Designing a minibinder against the NEDD8-conjugating enzyme UBC12

A phenylalanine sits on a helix of UBC12 from the fungus Coemansia, its aromatic ring set among glutamines and small residues, with loops nearby. This post follows a 66-residue minibinder through a series of mutants against that protein. All structures and binding effects here come from computation, and none has been measured.

The target sequence, which may be a single domain of the protein, is: MHKIWKQKKTEAELQKTPRESPARLRLQKELGELVLTPDTEVTPSADNIMEFVMTYRPTEGYYKDGEFKFQFEIDKEYPHEVPKVRCMQTIFHPNIDTDGKICLNILREDWRPVLNIQAVIFGLQSLFQIPNADDPLNKDAARLMNNDPAEFARTVRLLMRGRTVGSIRYDDVLVKKV

The starting binder is: RLAFFFIFFFSSAYEYLSPSLQRNLDLLLFFFYESGGSERSERLFKRYFDAIIKKAEEEERERRKR

Structure prediction before any mutation:
């Protein structure tokens, strides 16, 4: 019997779950293999590896200096069911509504089981660097971005500081300086 | 410009990457094909490419300590 298991204990510890759905085993492997840019962190829930938070701090673009958090909930049928992802803050973005629902093609009609958590993270970052006005969830934001990019930028900056506009309370998402 | 860089990289270095890094690079190329090549899109690709290379260097360093 070979005992070549320098990672055996680590994998068993990562697989410490009540049994094994294939989705859980796959997720444990994917989370250990993530390649993250310095502006991104992934924080697992202590109680449930199938729920975790991605924190993204863009260093350029309209959303520069913001800190954005996304709740992931992974279905038992993953990867045959797409990850459920929502923005945990109320922000002003063409592809994210004020309830945190996200319009991203790979979370919807373009999901394929060959994709993974790494792909979703990259897609979310792309959505902040390259907002898509062609299939908006927030049509006012998308129209403003198309028609008056300078005013869009000013509006994003204003609302990122936390402000109530009408019935919508936007969250302060600015990264706090040391 | 970015496509030329990736073609050269694939011809000379891809097979030295671990399977997980090969998969991450394949995903990066998938998103590059979808993104249409804006200047910001290229910077996002480069940031991720740099992260993949850093991870590959870490894996090689760990391999040499064994």
């Amino acid at each position: 019997m070979h005992k070549i298991w320098k990672q055996k204990k680590t994998e068993a510890e990562l697989q410490k779950t009540p049994r094994e759905s294939p989705a859980r085993l796959r997720l444990q492997k994917e989370l250990g293999e993530l390649v993250l840019t310095p502006d991104t962190e992934v924080t697992p829930s202590a109680d449930n590896i199938m729920e975790f938070v991605m924190t993204y701090r863009p260093t350029e673009g309209y959303y520069k200096d913001g800190e954005f958090k996304f709740q992931f909930e992974i279905d038992k049928e993953y990867p045959h069911e797409v990850p459920k992802v929502r923005c945990m803050q109320t922000i002003f973005h063409p592809n994210i509504d004020t309830d945190g629902k996200i319009c991203l093609n790979i979370l919807r009609e373009d999901w394929r089981p060959v994709l993974n958590i790494q792909a979703v993270i990259f897609g979310l970052q792309s959505l902040f660097q390259i907002p898509n006005a062609d299939d908006p969830l927030n049509k006012d934001a998308a129209r403003l971005m198309n028609n008056d990019p300078a005013e869009f930028a000013r509006t994003v900056r204003l609302l990122m500081r936390g402000r109530t506009v009408g019935s919508i309370r936007y969250d302060d998402v600015l990264v706090k300086k040391v | 410009r970015l496509a030329f860089f990736f073609i050269f990289f694939f011809s000379s270095a891809y097979e030295y990457l671990s399977p997980s890094l090969q998969r991450n690079l394949d995903l990066l190329l998938f998103f590059f094909y979808e993104s249409g090549g804006s200047e910001r899109s290229e910077r996002l690709f480069k940031r991720y490419f740099d992260a993949i290379i850093k991870k590959a260097e870490e894996e090689e360093r760990e391999r040499r300590k064994r």

That phenylalanine is the target's F122. The starting binder has no reliably predicted position on the target. Each mutant is built on the best design so far and compared with it, and mutation positions always refer to the binder.

What happens with L to N at position 27, in the binder's second helix? Result: it is predicted to be harmful. A hydrophobic side chain gives way to a polar amide, but neither version docks convincingly, so no contact explains the difference.

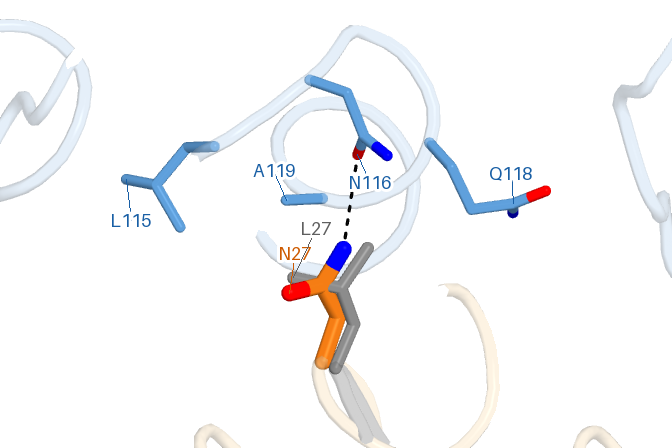
L to N at position 27 near target L115, N116, Q118 and A119, with the old side chain gray, the new one orange and target residues blue. Throughout, dashed lines are the polar contacts of just the one model drawn; the discussion ignores those that don't recur across predictions.

How about L to F at position 44 with A to V at position 51, both in the third helix? Result: the mutant scores below the starting design. Both side chains grow while staying hydrophobic. The placement remains uncertain, and neither mutation can be singled out.

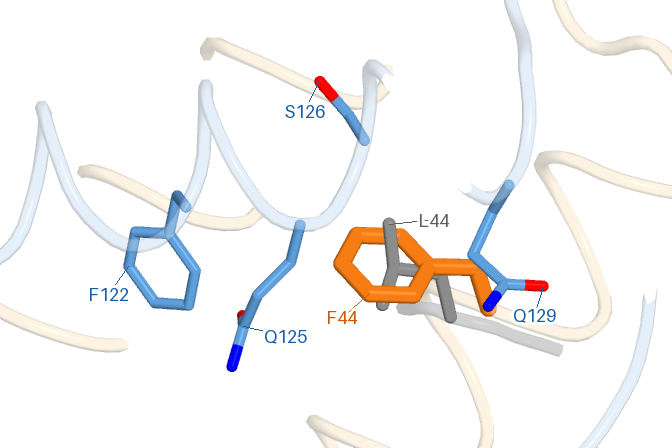
L to F at position 44, with target F122, Q125, S126 and Q129.

What does L to K at both positions 27 and 28 do? Result: the binder is predicted to bind more weakly. Swapping neighboring leucines for charged lysines may remove a useful oily patch from the second helix, though there is no dependable complex to check this against.

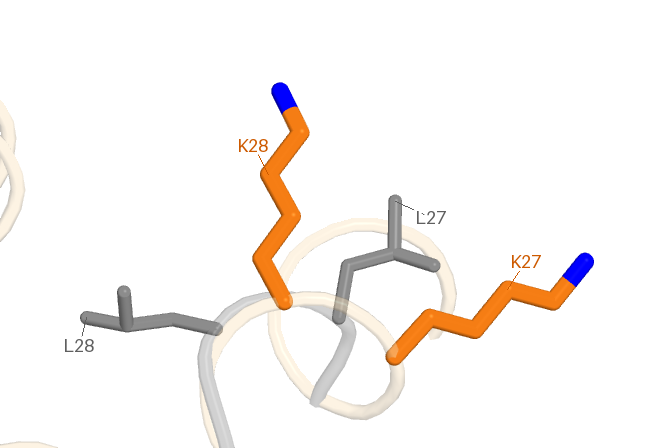
L to K at positions 27 and 28, with the old binder laid onto the new pose and no target residue close enough to draw.

And L to V at position 21, earlier in the same helix? Result: this mutant scores below the starting design. Valine is generally less comfortable in a helix than leucine, which could matter, but the docking is too uncertain to supply a reason.

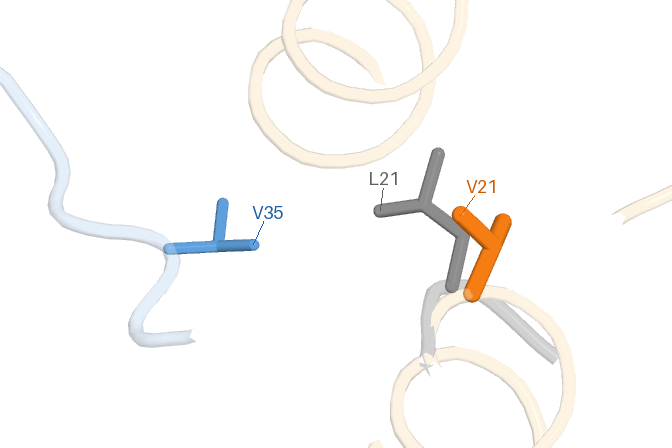
L to V at position 21, with target V35.

What comes of F to M at position 30 with K to R at position 55? Result: the pair is predicted to be helpful, and it becomes the best design so far. The binder now settles into a credible pose. Its M30, in the second helix, only grazes target R112 and L115, while its R55, in the third, hydrogen bonds to the backbone of target L34. Arginine's guanidinium group is well suited to backbone carbonyls, but the credit belongs to the two mutations together.

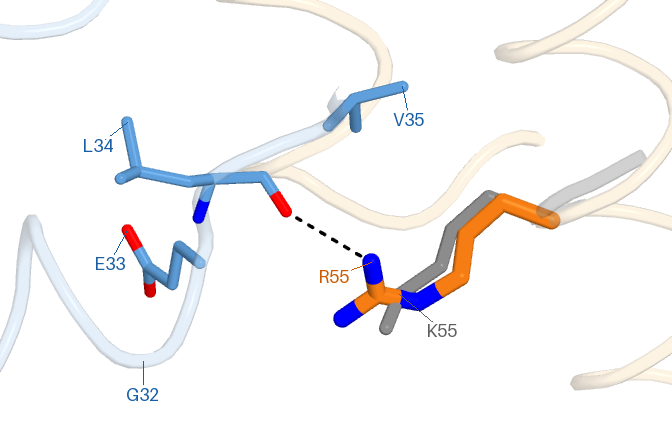
K to R at position 55, with target G32, E33, L34 and V35.

What about R to N at position 47, in the third helix? Result: it is predicted to be harmless, with no real gain, and is not kept. The arginine forms a salt bridge with target E60, whereas the asparagine just brushes target T37. Elsewhere, binder R23 and N24 lose their bonds to target E33, but R23 also escapes the like charge of target K29. Those losses and that relief may roughly cancel.

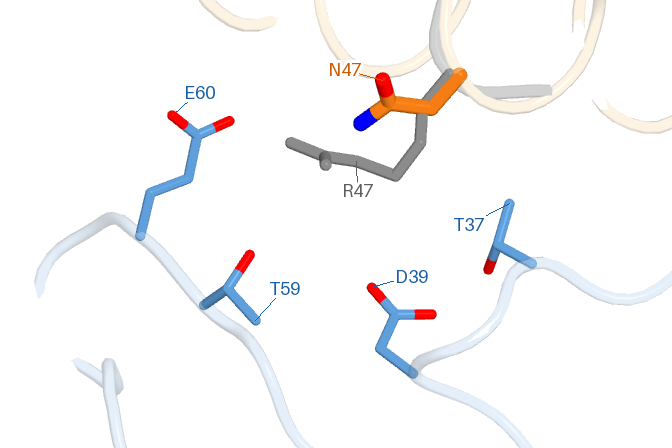
R to N at position 47, with target T37, D39, T59 and E60.

How does the binder take Y to G at position 48 with A to S at position 51? Result: it is predicted to bind more weakly. Binder Y48 rests against target T37, F122 and Q125 and hydrogen bonds to Q125, while A51 lightly touches target V35 and L36. The mutant has no trustworthy pose. Glycine offers no side chain and tends to loosen helices, although the serine may share the blame.

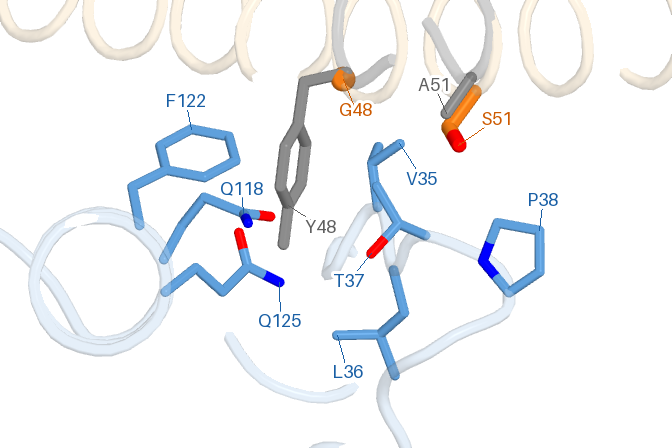
Y to G at position 48 and A to S at position 51, with target V35, L36, T37, P38, Q118, F122 and Q125.

What does Y to N at position 48 do? Result: the mutant scores far above the best design so far and replaces it. Asparagine keeps the contacts with target T37 and F122 and the hydrogen bond to Q125. In addition, binder A51 now packs against target T37, and binder R55 against target V35. A plausible reading is that the compact amide does the tyrosine's polar job while letting the third helix sit closer to the target's loop.

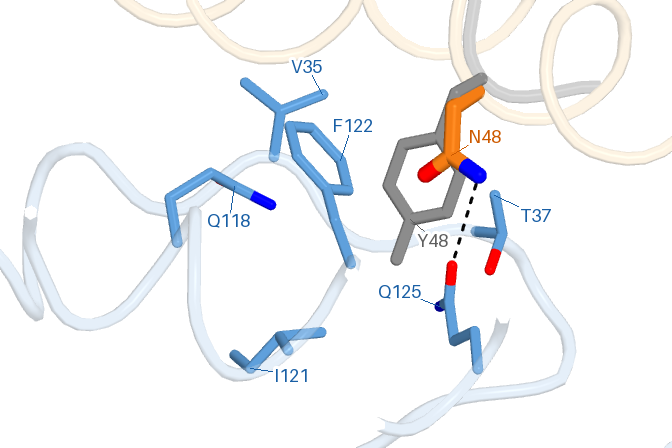
Y to N at position 48, with target V35, T37, Q118, I121, F122 and Q125.

How do R to K at position 43 and A to L at position 51 fare together? Result: they are predicted to be very harmful. Binder R43 lies against target E60 in a salt bridge, and A51 sits on target T37. After the mutations, the binder no longer docks reliably. Lysine preserves the charge, so crowding by the leucine is a reasonable suspicion, but this pair cannot establish it.

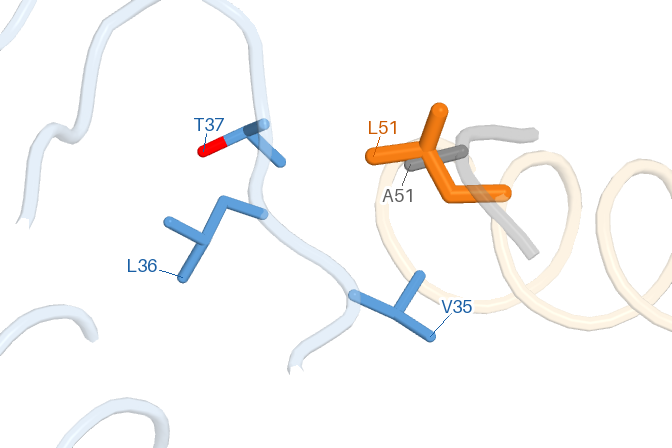
A to L at position 51, with target V35, L36 and T37.

What about A to G at position 51 alone? Result: the binder is predicted to bind more weakly. Without the methyl group, the contact with target T37 disappears, leaving only a faint touch on target V35. Binder I52 also loses its packing against V35. Alanine probably both fills a small space and steadies the helix.

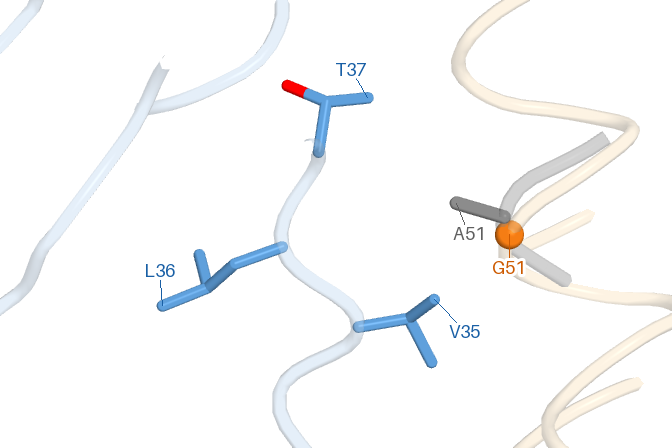
A to G at position 51, with target V35, L36 and T37.

What follows from R to Y at position 43 with R to F at position 55? Result: this mutant scores below the best design so far. Binder Y43 hydrogen bonds to target T59 and rests on E60 and Q129, but cannot form a salt bridge, and binder R47 loses its own bridge to E60. Binder F55 keeps the packing on target V35 without the hydrogen bond to the L34 backbone. The aromatic rings seem not to repay the lost polar interactions.

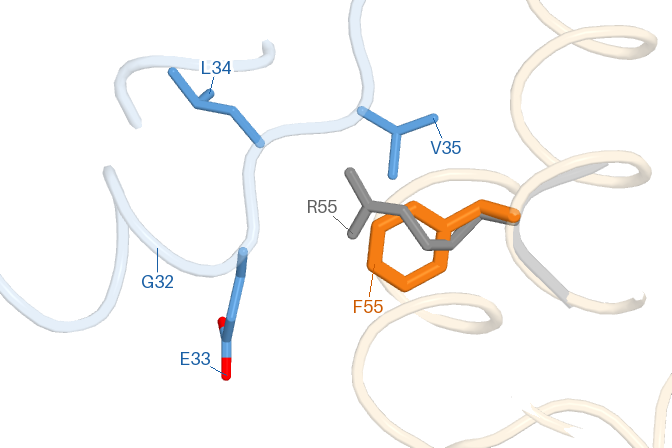
R to F at position 55, with target G32, E33, L34 and V35.

And S to R at position 41 with A to K at position 51? Result: the binder is predicted to bind far more weakly. Binder S41, in the third helix, has only a glancing contact with target I130, and A51 nestles against target T37. With long, charged side chains at both positions, the pose becomes uncertain. This fits a shortage of room at position 51, though the arginine could also contribute.

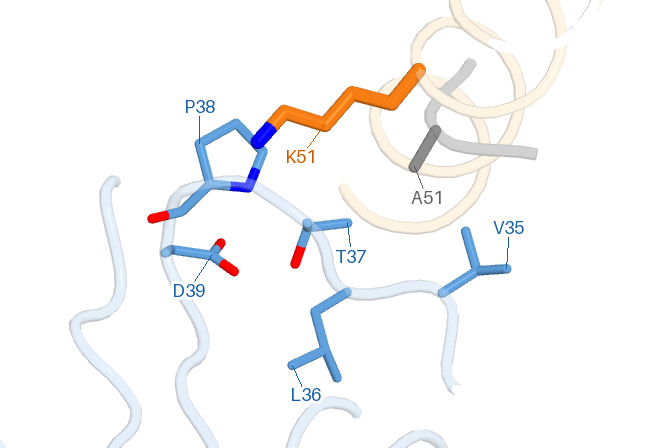
A to K at position 51, with the mutant laid onto the earlier design's pose beside target V35, L36, T37, P38 and D39.

What does L to F at position 28, in the second helix, do? Result: it is predicted to be very harmful. The leucine packs against target F122, and the phenylalanine reaches both F122 and Q118. Binder L44 also gains contact with F122, while binder I52 loses target V35. The larger ring may shift how the helices sit, but the contacts alone do not explain so large a drop.

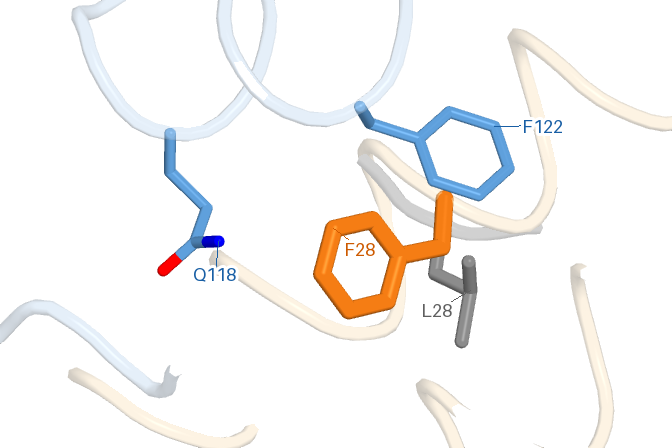
L to F at position 28, with target Q118 and F122.

How about R to W at position 40 with R to F at position 47, both in the third helix? Result: the mutant scores far below the best design so far. Binder R40 lies against target Q129 and hydrogen bonds to its backbone, whereas W40 lies on target E60, G61 and I130. Binder F47 trades the salt bridge to E60 for packing on target T37, P38 and D39, and binder R43 stops packing on E60. Replacing positive charges with bulky rings probably suits this acidic patch poorly.

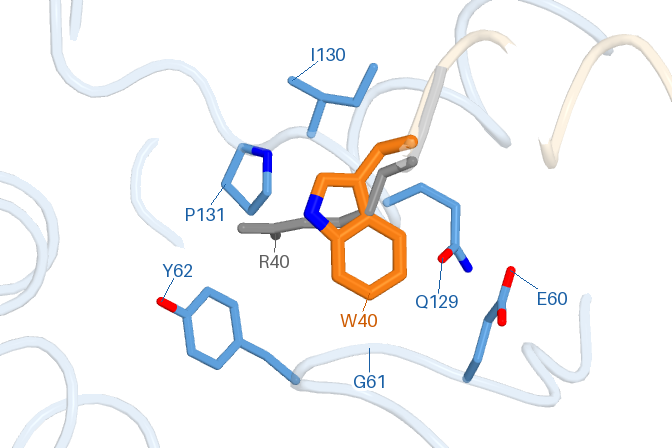
R to W at position 40, with target E60, G61, Y62, Q129, I130 and P131.

What happens with R to K at position 47? Result: it is predicted to make little difference, and the arginine stays. The lysine forms a salt bridge with target D39 in place of E60, packs against target T37 and hydrogen bonds to target T59. With acidic partners on hand in both directions, one arrangement appears about as good as the other.

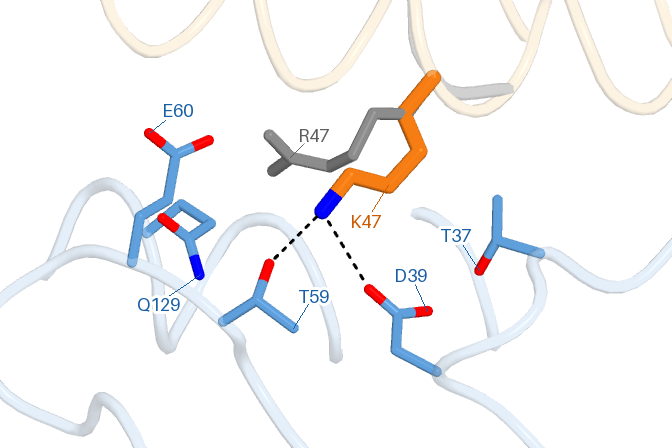
R to K at position 47, with target T37, D39, T59, E60 and Q129.

What comes of N to T at position 24 with R to A at position 40? Result: the mutant is predicted to bind more tightly and becomes the best design so far. In the second helix, binder N24 touches target Q118 and hydrogen bonds to the backbone of target E33. T24 gives up that bond and packs against target V35, Q118 and F122. Binder A40 loses the arginine's bond to target Q129 and merely skims Q129 and I130. Threonine's methyl group may suit the hydrophobic surface around F122, but neither mutation is tested alone.

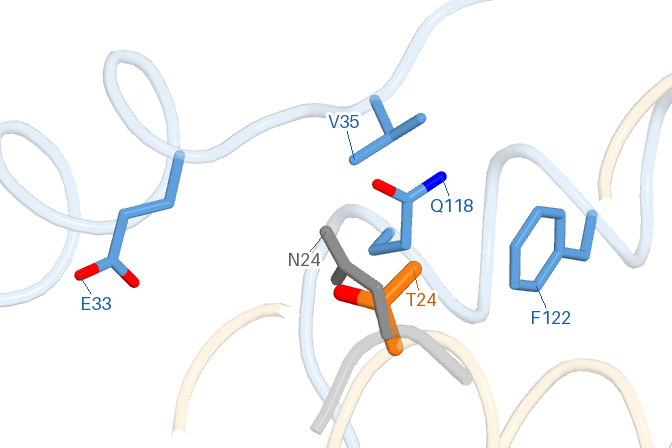
N to T at position 24, with target E33, V35, Q118 and F122.

And A to S at position 3 with S to R at position 20? Result: the pair is predicted to be harmless but no improvement, and is not carried forward. Position 3, in the first helix, makes no consistent contact with the target either way. In the second helix, R20 keeps the serine's packing on target E33 and adds a hydrogen bond to its backbone, while binder R23 is no longer close to target K29. These changes look favorable, and the contacts do not explain why they bring no gain.

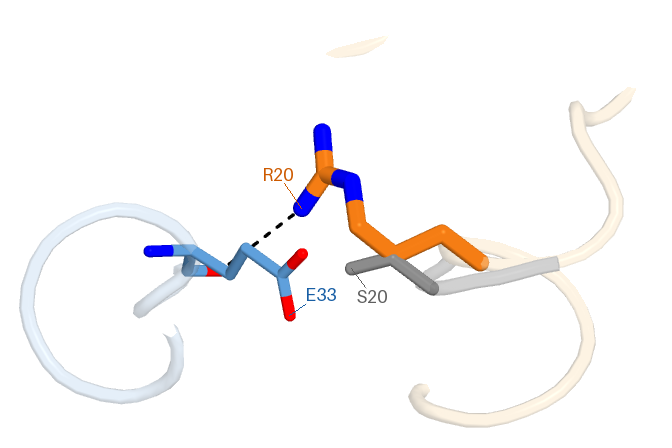
S to R at position 20, with target E33.

What about L to F at position 28 with R to Q at position 55? Result: the binder is predicted to bind more weakly. Binder F28 again reaches target Q118 and F122, but binder T24 and L27 lose F122, and binder F31 loses target G123. Binder Q55 keeps neither of the arginine's contacts with target L34 and V35. The ring may displace its neighbors, and the shorter glutamine may fall short of the loop.

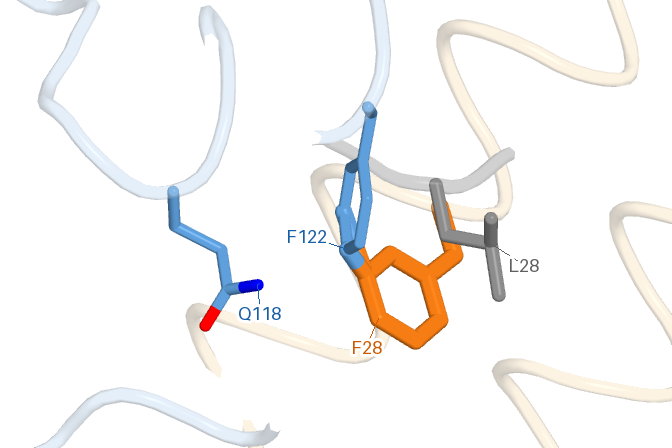
L to F at position 28, with target Q118 and F122.

The best design overall carries N to T at position 24, F to M at position 30, R to A at position 40, Y to N at position 48 and K to R at position 55. It scores far above the starting binder, and its interface is predicted with confidence.

Its sequence is: RLAFFFIFFFSSAYEYLSPSLQRTLDLLLMFFYESGGSEASERLFKRNFDAIIKRAEEEERERRKR

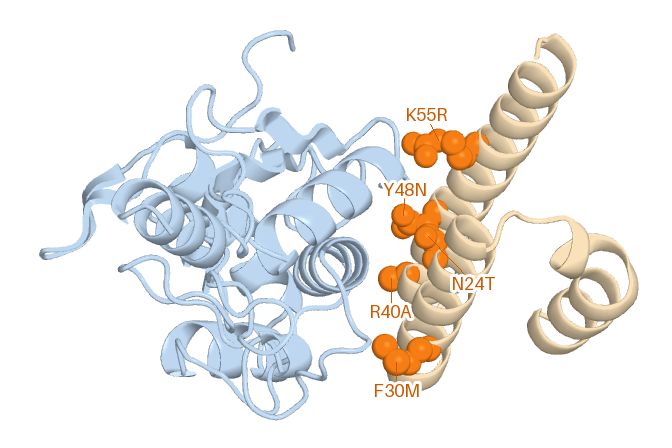
The whole final complex, with the target pale blue, the binder pale orange and the side chains that differ from the start as orange spheres.

The predictions favor a binder that surrounds target F122 with a close-fitting, mostly hydrophobic surface. In the second helix, T24, L27, L28 and F31 do this, with F31 also reaching target I106, A119 and G123. Leucine is preferred to phenylalanine at position 28, even though the ring touches more of the target.

In the third helix, the predictions favor a compact polar side chain at position 48, where asparagine hydrogen bonds to target Q125, and alanine at position 51 against target T37. Binder L44 lies across target Q125, S126 and Q129, while I52 and R55 cover target V35, with R55 also bonding to the L34 backbone. Binder R43 and R47 meet the acidic patch of target D39 and E60, although position 47 also tolerates lysine and, in an earlier design, asparagine.

The modelled outcomes argue against glycine at position 51 and, less directly, against bulky residues there or aromatic rings in place of the arginines facing E60 and L34. Throughout, they favor side chains that fit their space and leave their neighbors' contacts intact.